Nanobody design against Cas2

The target is the CRISPR-associated protein Cas2 from unclassified Gammaproteobacteria.

Target sequence: MKYAVVINLDYSSHPQALLGRLWQDIKHGMEEAGFARDGRCFTIQLPREQACALARSVMEQLAAQSEYHAHHIHSYLKDFYGYDVSATTNLLVAPLDGIVVRQERED

Starting nanobody, numbered sequentially and not by an antibody scheme: QVQLQESGGGLVQAGGSLRLSCKASGIIFSLTLFTWYRQAPGKERELVALISGGGLTYTVDSVKGRFTISRDNVQNTVYLEMNNLKPEDTAVYYCNAQDTVTLEHYWGQGTQVTVSS

Backbone model:
């Protein structure tokens, strides 16, 4: 089971320096929890409940830091959601026009 | 070869405390994600708390501030300290372990917690 968590910050509403620092802390915390990152998408080989619990714990740990303590950390977030990666379709594997690839067997 | 043994359940009055233990063997304890689940009669099993190999913890809102998860890497044991227990905490509590390298899941047999009003 592979689960994805998408995190986007609300850059339109908050100071850039604070959000830049928060993003670095988010990246570090999510990777320390075991997530692999591709841009704003973090993936892990865990079921939904465990993956979501880990992602929430990263945010709770950050929220407890003094720099973020006086604000609800979720007020800095534009997106914080997850989805099951098995429900996605990879459109890069569509057949190429005019090309047929065959694998020969050898006995 | 991997075994999880839960203990520490029992009968307690509302407002009381219990500490559950999950002793693990046959697993690389420091690389293992441990999760406590519970299941009340007629209800689905629900996640209660987890602790990563690195010590990151999470506790669900319904027990936050009352339950604390911890680990002892010398004794290969995970604890769930439950304070200010309420009748709605009555359930069978299960320890789940996942080796974050192999991704294998393991379950204990559970320990009963009963909170009387």
């Amino acid at each position: 089971m592979k689960y994805a968590v998408v995190i986007n910050l609300d850059y339109s509403s908050h100071p850039q320096a604070l959000l830049g620092r928060l993003w670095q802390d988010i990246k570090h915390g999510m990777e320390e929890a075991g997530f692999a990152r591709d841009g704003r998408c973090f993936t892990i080989q865990l079921p939904r409940e465990q993956a979501c619990a880990l992602a929430r714990s990263v945010m709770e740990q950050l929220a407890a830091q003094s720099e973020y303590h006086a604000h609800h950390i979720h007020s800095y977030l534009k997106d914080f959601y997850g989805y099951d990666v098995s429900a996605t379709t990879n459109l890069l594997v569509a057949p190429l026009d005019g090309i047929v690839v065959r694998q020969e067997r050898e006995d | 070869q991997v075994q999880l043994q839960e203990s520490g359940g029992g009968l307690v009055q509302a407002g009381g405390s219990l500490r559950l233990s999950c002793k693990a063997s046959g697993i690389i304890f420091s690389l293992t994600l441990f999760t406590w689940y519970r299941q009340a009669p007629g209800k689905e099993r629900e996640l209660v708390a987890l602790i990563s190999g690195g010590g990151l913890t999470y506790t669900v809102d319904s027990v936050k501030g009352r339950f604390t998860i911890s680990r002892d890497n010398v004794q290969n044991t995970v604890y769930l300290e439950m304070n200010n227990l309420k009748p709605e905490d009555t359930a069978v509590y299960y320890c789940n372990a996942q080796d974050t390298v192999t991704l294998e899941h393991y379950w204990g047999q559970g320990t009963q917690v009963t909170v009387s009003s």

All structures and binding outcomes here are computed predictions, and none has been measured.

Trial 1 changes the binder's Thr35 to Ser, Tyr58 to Leu and Asn96 to Arg. The set is expected to make little difference and is not kept. Thr35 and Asn96 both hydrogen-bond to target Gln50, whereas Ser35 has no steady partner and Arg96 bonds to the backbone of target Gln45. Tyr58 lies against the target's helical Ala53, Arg56, Ser57 and Glu60, but the binder shifts and Leu58 meets Gln50 instead. New contacts, including those of binder Ser52 with target Glu32 and Ala33, may offset the losses.

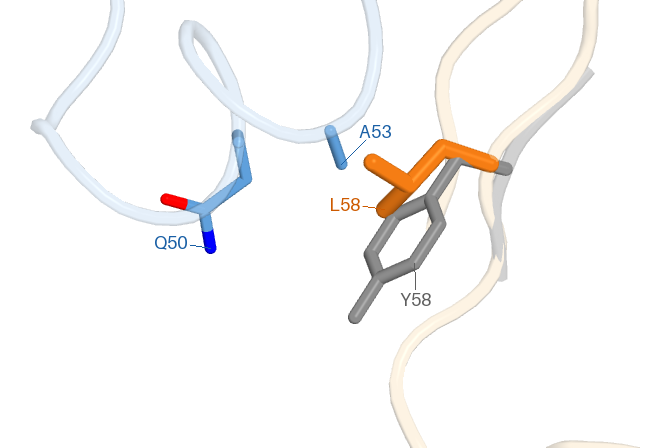
Tyr58 to Leu near target Gln50 and Ala53, with the old binder laid onto the new pose, the old side chain gray, the new one orange and target residues blue. Only one of the repeated predictions is pictured each time, with dashes for its possible hydrogen bonds; the description keeps to bonds found in a majority of the models.

Trial 2 changes Leu33 to Phe, Leu56 to Thr and His105 to Thr, one in each of the binder's CDR loops. Together they are expected to hurt. The original residues touch target Leu46 and Leu54, Ser57, and Pro47, respectively. The variant cannot be placed reliably on the target, so its contacts are unknown and no single replacement can be blamed.

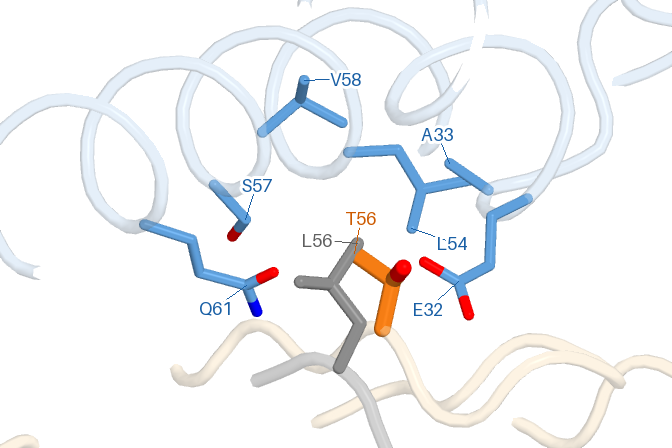
Leu56 to Thr near target Ala33, Leu54, Ser57, Val58 and Gln61.

In trial 3, the binder's CDR2 takes Ser52 to Ile, Leu56 to Thr, Thr57 to Ser and Tyr58 to Phe. This is also expected to hurt. Ser52 and Thr57 only graze the target, while Leu56 and Tyr58 rest on the helix around target Ser57. Disturbing that packing is a possible cause, but there is no dependable pose to check it against.

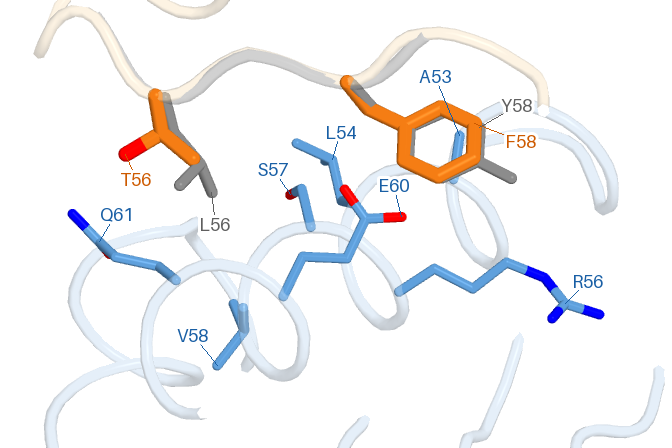
Tyr58 to Phe and Leu56 to Thr, laid onto the earlier pose, near target Ala53, Arg56, Ser57 and Glu60.

Trial 4 makes a single binder replacement, Leu56 to Tyr, which is expected to hurt. Leucine sits against target Ser57, and with tyrosine the binding position becomes uncertain. The larger ring may be hard to accommodate with the rest of the loop as it stands, although no contacts show this.

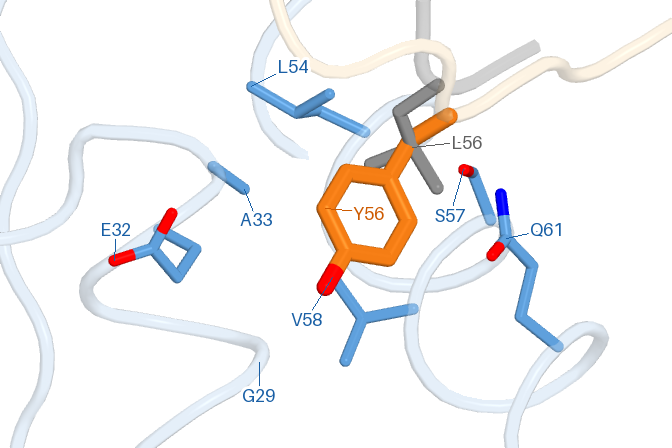
Leu56 to Tyr near target Glu32, Ala33, Ser57, Val58 and Gln61.

Trial 5 combines Leu33 to Phe, Ser52 to Asn and Tyr58 to Pro in the binder. The prediction is that they hurt, and no clear pose emerges. Proline lacks both a backbone NH and the broad ring that Tyr58 lays along the target helix. That could matter, as could changing Leu33 beside target Leu46 and Leu54.

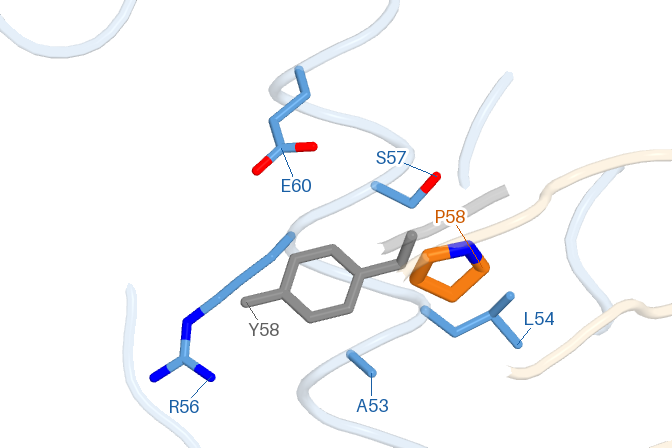
Tyr58 to Pro near target Ala53, Arg56, Ser57 and Glu60.

Trial 6 changes binder Leu50 to Lys, a replacement expected to hurt. This CDR2 leucine nestles against target Gln50, Ala53 and Leu54. The variant's placement is unresolved, but a reasonable inference is that a charged group is costly to bury against this largely nonpolar stretch of helix.

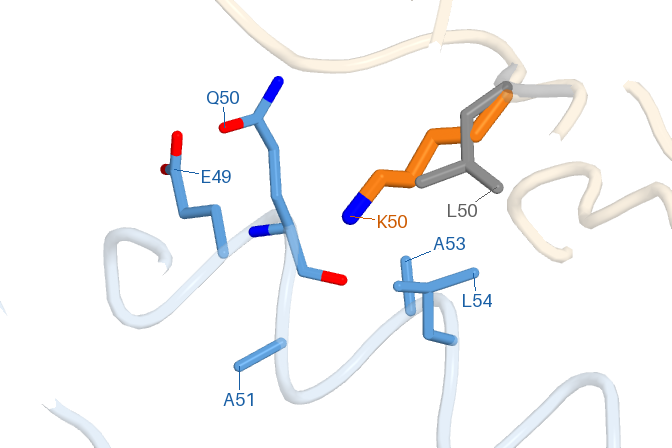
Leu50 to Lys, laid onto the earlier pose, near target Gln50, Ala53 and Leu54.

Trial 7 changes the binder's Leu33 to Val, Leu50 to Trp, Thr57 to Val and Tyr58 to Arg. The combination is expected to hurt. Leu33, Leu50 and Tyr58 together cover the area around target Ala53 and Leu54, and they become smaller, bulkier and charged, respectively. The fit there may suffer, though the model offers no trustworthy new contacts.

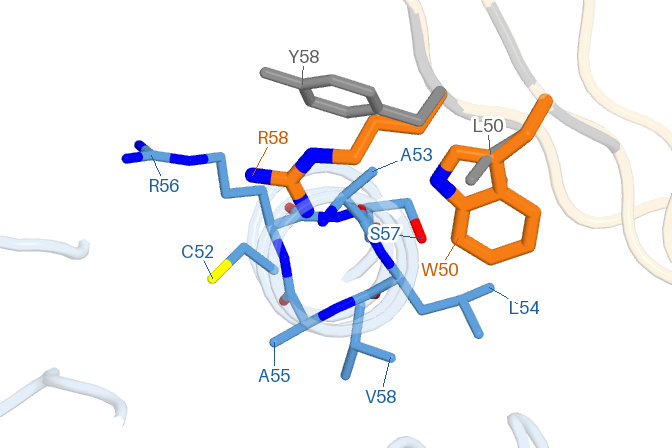
Tyr58 to Arg and Leu50 to Trp, laid onto the earlier pose, near target Ala53, Leu54, Arg56 and Ser57.

Trial 8, still working from the starting nanobody, changes Gln98 to Phe in CDR3. This is expected to help. Glutamine touches target Leu46, and phenylalanine keeps that contact while also reaching Gln45 in the same target loop. A nonpolar ring probably covers the leucine better than a polar amide does. The variant with Phe98 becomes the best design so far.

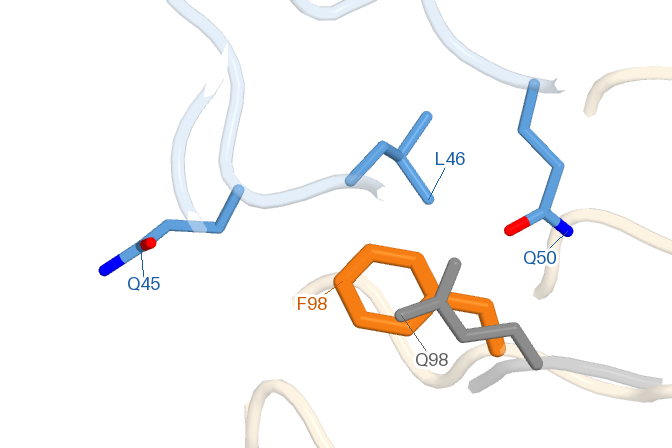
Gln98 to Phe near target Gln45, Leu46 and Gln50.

Trial 9 changes binder His105 to Phe. Predicted binding is essentially unchanged from the best design so far, and histidine stays. Either ring rests on target Pro47, which suggests that they do much the same job. Elsewhere, binder Leu56 loses the contacts with target Val58 and Gln61 that it makes in the Phe98 design.

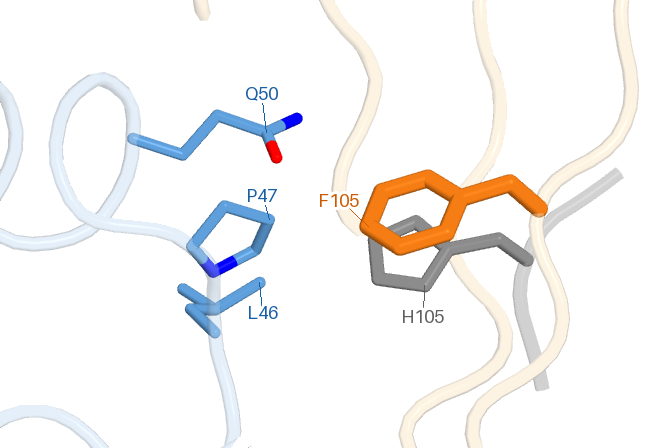
His105 to Phe near target Leu46, Pro47 and Gln50.

Trial 10 brings together Leu50 to Thr, Tyr58 to Asp and Leu103 to Phe in the binder. They are expected to hurt badly. Leu50 and Tyr58 normally cover the target helix, and Leu103 touches target Gln45. The variant has no reliable pose, but threonine and aspartate would offer less packing surface, and aspartate might also be repelled by target Glu60.

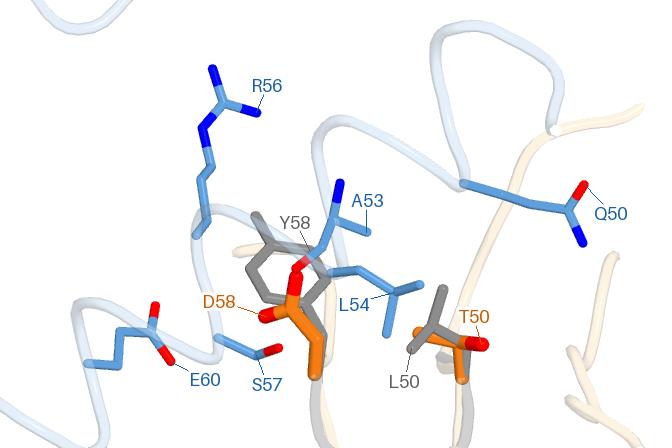
Tyr58 to Asp and Leu50 to Thr, laid onto the earlier pose, near target Gln50, Ala53, Leu54 and Glu60.

Trial 11 changes the binder's Gly54 to Ala, Leu56 to Ile, Val101 to Arg and Leu103 to Glu. This set is expected to hurt a great deal. Gly54 and Val101 have no lasting target contacts, while Leu56 lies on target Ser57, Val58 and Gln61, and Leu103 on target Gln45. The two leucines are natural suspects, but without a settled pose an effect on loop shape is just as possible.

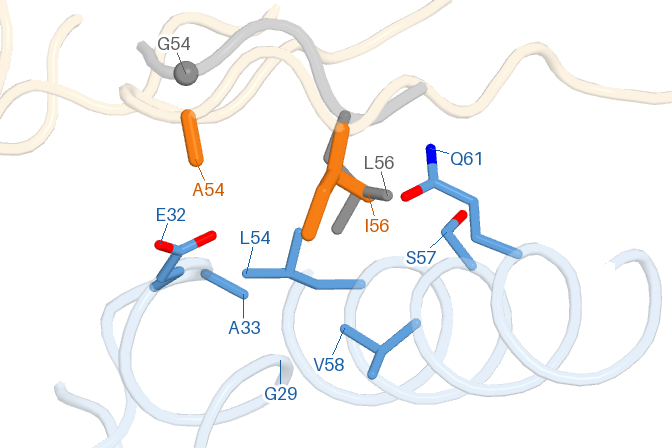
Leu56 to Ile and Gly54 to Ala near target Glu32, Ala33, Ser57, Val58 and Gln61.

In trial 12, the binder replacements are Gly54 to Asp, Leu56 to Ile and Phe98 to Lys. They are expected to hurt severely, and the binder's position is left in doubt. Lysine puts a charge in place of the ring covering target Gln45 and Leu46. Isoleucine branches closer to the backbone than leucine and may fit the target helix differently. These effects cannot be separated.

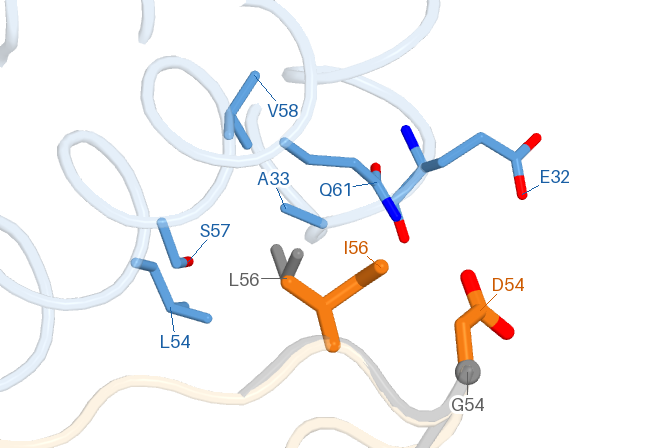
Leu56 to Ile and Gly54 to Asp, laid onto the earlier pose, near target Glu32, Ser57, Val58 and Gln61.

Trial 13 tests binder Leu33 to Phe alone. It is expected to hurt greatly. In the best design so far, this CDR1 leucine touches target Leu46, and the phenylalanine variant finds no convincing placement. Both side chains are hydrophobic, so size or shape is the likelier problem.

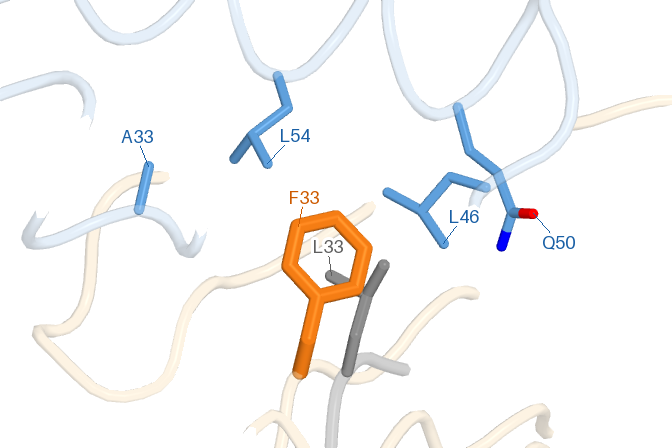
Leu33 to Phe near target Ala33, Leu46, Gln50 and Leu54.

Trial 14 changes the binder's Leu33 to Ile, Leu56 to Arg, Thr57 to Val and Tyr58 to Leu. The expectation is that they hurt badly. The set alters a contact with target Leu46 and much of the packing along the helix from target Ala53 to Gln61. That may disturb too much at once, but the new pose is too uncertain to tell.

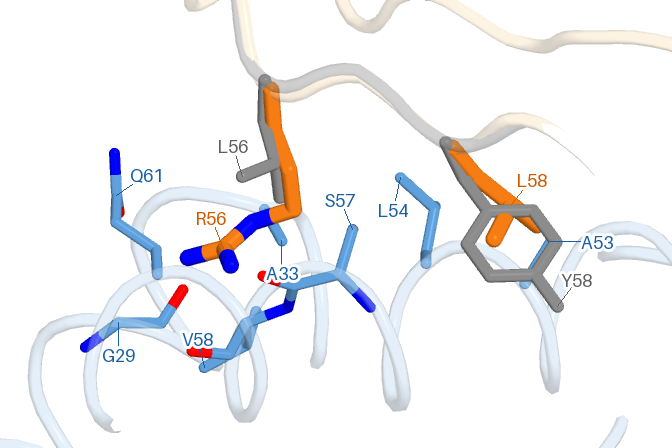
Leu56 to Arg and Tyr58 to Leu, laid onto the earlier pose, near target Ala53, Ser57, Val58 and Gln61.

Trial 15 changes binder Ser52 to Pro, which is expected to hurt severely. Serine only brushes target Leu54, whereas proline packs against it, so the contacts do not explain the result. Proline's constrained backbone may strain CDR2.

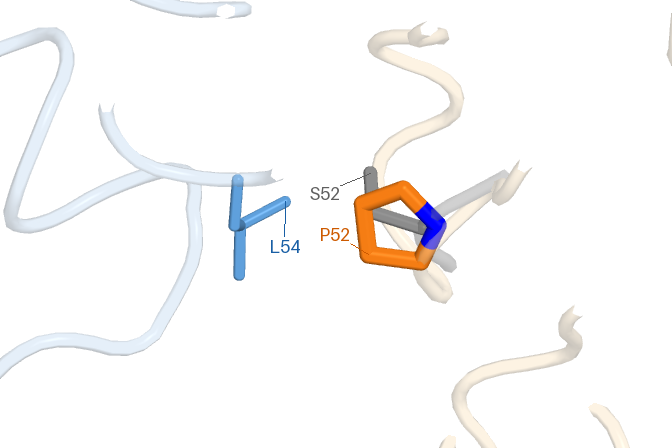
Ser52 to Pro near target Leu54.

Trial 16 changes the binder's Gly55 to Arg, Thr57 to Leu and His105 to Phe. Together they are expected to help. Arg55 just reaches target Gln61, where glycine has no steady contact, and Leu57 grazes target Ser57 as threonine does. Phe105 keeps histidine's contact with target Pro47 and adds Leu46. Binder Leu56 gains target Ala33, while binder Leu50 and Leu103 lose target Ala53 and Gln45, respectively. Since Phe105 alone is neutral in trial 9, the gain probably needs at least one CDR2 replacement. All three join Phe98 in the best design so far.

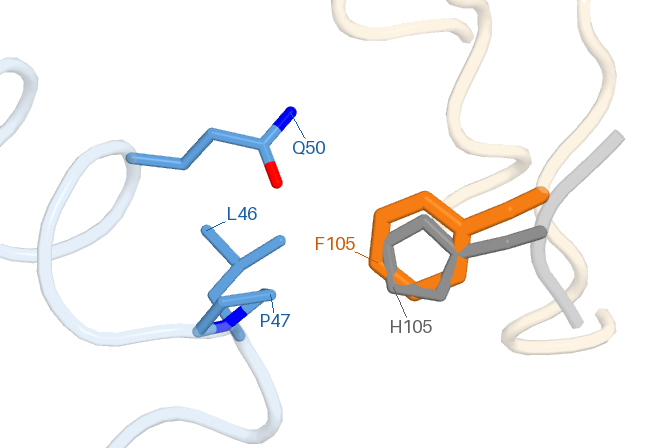
His105 to Phe beside target Leu46, Pro47 and Gln50.

Trial 17 changes the binder's Ser30 to Gly, Ser52 to Tyr, Leu56 to Tyr and Thr100 to Ser. This set is expected to help, and all four are kept. Positions 30 and 100 make no steady contact before or after. Tyr52 settles on target Ala33, in place of serine's glancing contact with target Leu54. Tyr56 keeps leucine's contacts with target Ala33, Ser57, Val58 and Gln61, gives up Leu54, and both packs against and hydrogen-bonds to Glu32. Binder Arg55 now forms a salt bridge with target Glu32 and rests on Gln61, and binder Leu50 regains target Ala53.

Leu56 to Tyr is expected to hurt on its own in trial 4, so its effect appears to depend on the surrounding sequence. The binder's Tyr52 and Arg55 may help seat the ring, but no variant isolates this.

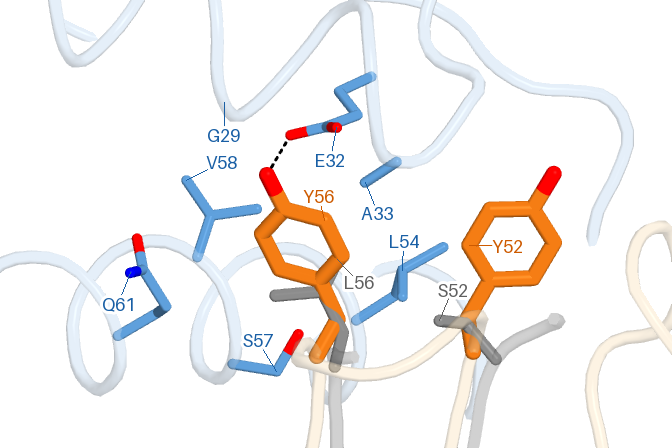
Leu56 to Tyr and Ser52 to Tyr near target Glu32, Ala33, Ser57, Val58 and Gln61.

The design from trial 17 is the best overall. It has a confidently modelled interface and is predicted to bind far better than the start. It carries Gly30, Tyr52, Arg55, Tyr56, Leu57, Phe98, Ser100 and Phe105.

Final sequence: QVQLQESGGGLVQAGGSLRLSCKASGIIFGLTLFTWYRQAPGKERELVALIYGGRYLYTVDSVKGRFTISRDNVQNTVYLEMNNLKPEDTAVYYCNAFDSVTLEFYWGQGTQVTVSS

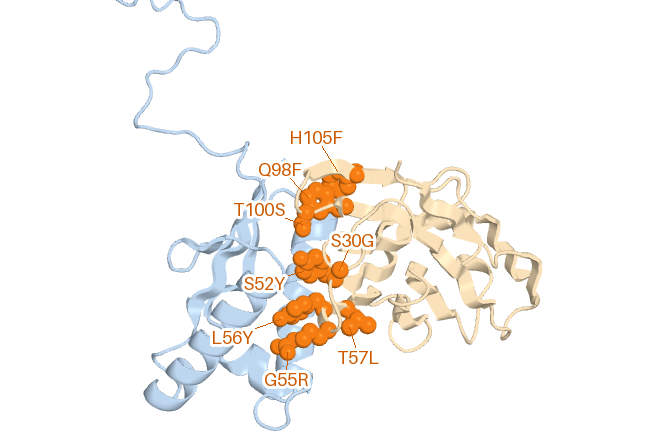
The whole final complex, with the target pale blue, the binder pale orange and the side chains that differ from the start as orange spheres.

At the target's Gln45, Leu46 and Pro47 loop, the predictions favor nonpolar cover from the binder's Leu33, Phe98, Leu103 and a ring at 105. Phe98 is the only replacement predicted to help by itself. Along the helix from target Glu49 to Gln61, they favor keeping the binder's Leu47, Leu50 and Tyr58 for packing, with binder Lys64 pairing with target Glu60. Binder Thr35 and Asn96 supply hydrogen bonds to target Gln50, although replacing both along with Tyr58 is tolerated in a shifted pose. Around target Glu32 and Ala33, the favored arrangement is the binder's Tyr52, Arg55 and Tyr56 as a group, offering aromatic packing, a positive charge and a hydrogen bond.

The predictions argue against phenylalanine at binder position 33, lysine at 50, proline at 52, and tyrosine at 56 without accompanying changes. They also disfavor every tested set that replaces two or more of the binder's Leu33, Leu50, Leu56 and Tyr58, which suggests preserving most of this core while adding contacts at its edges.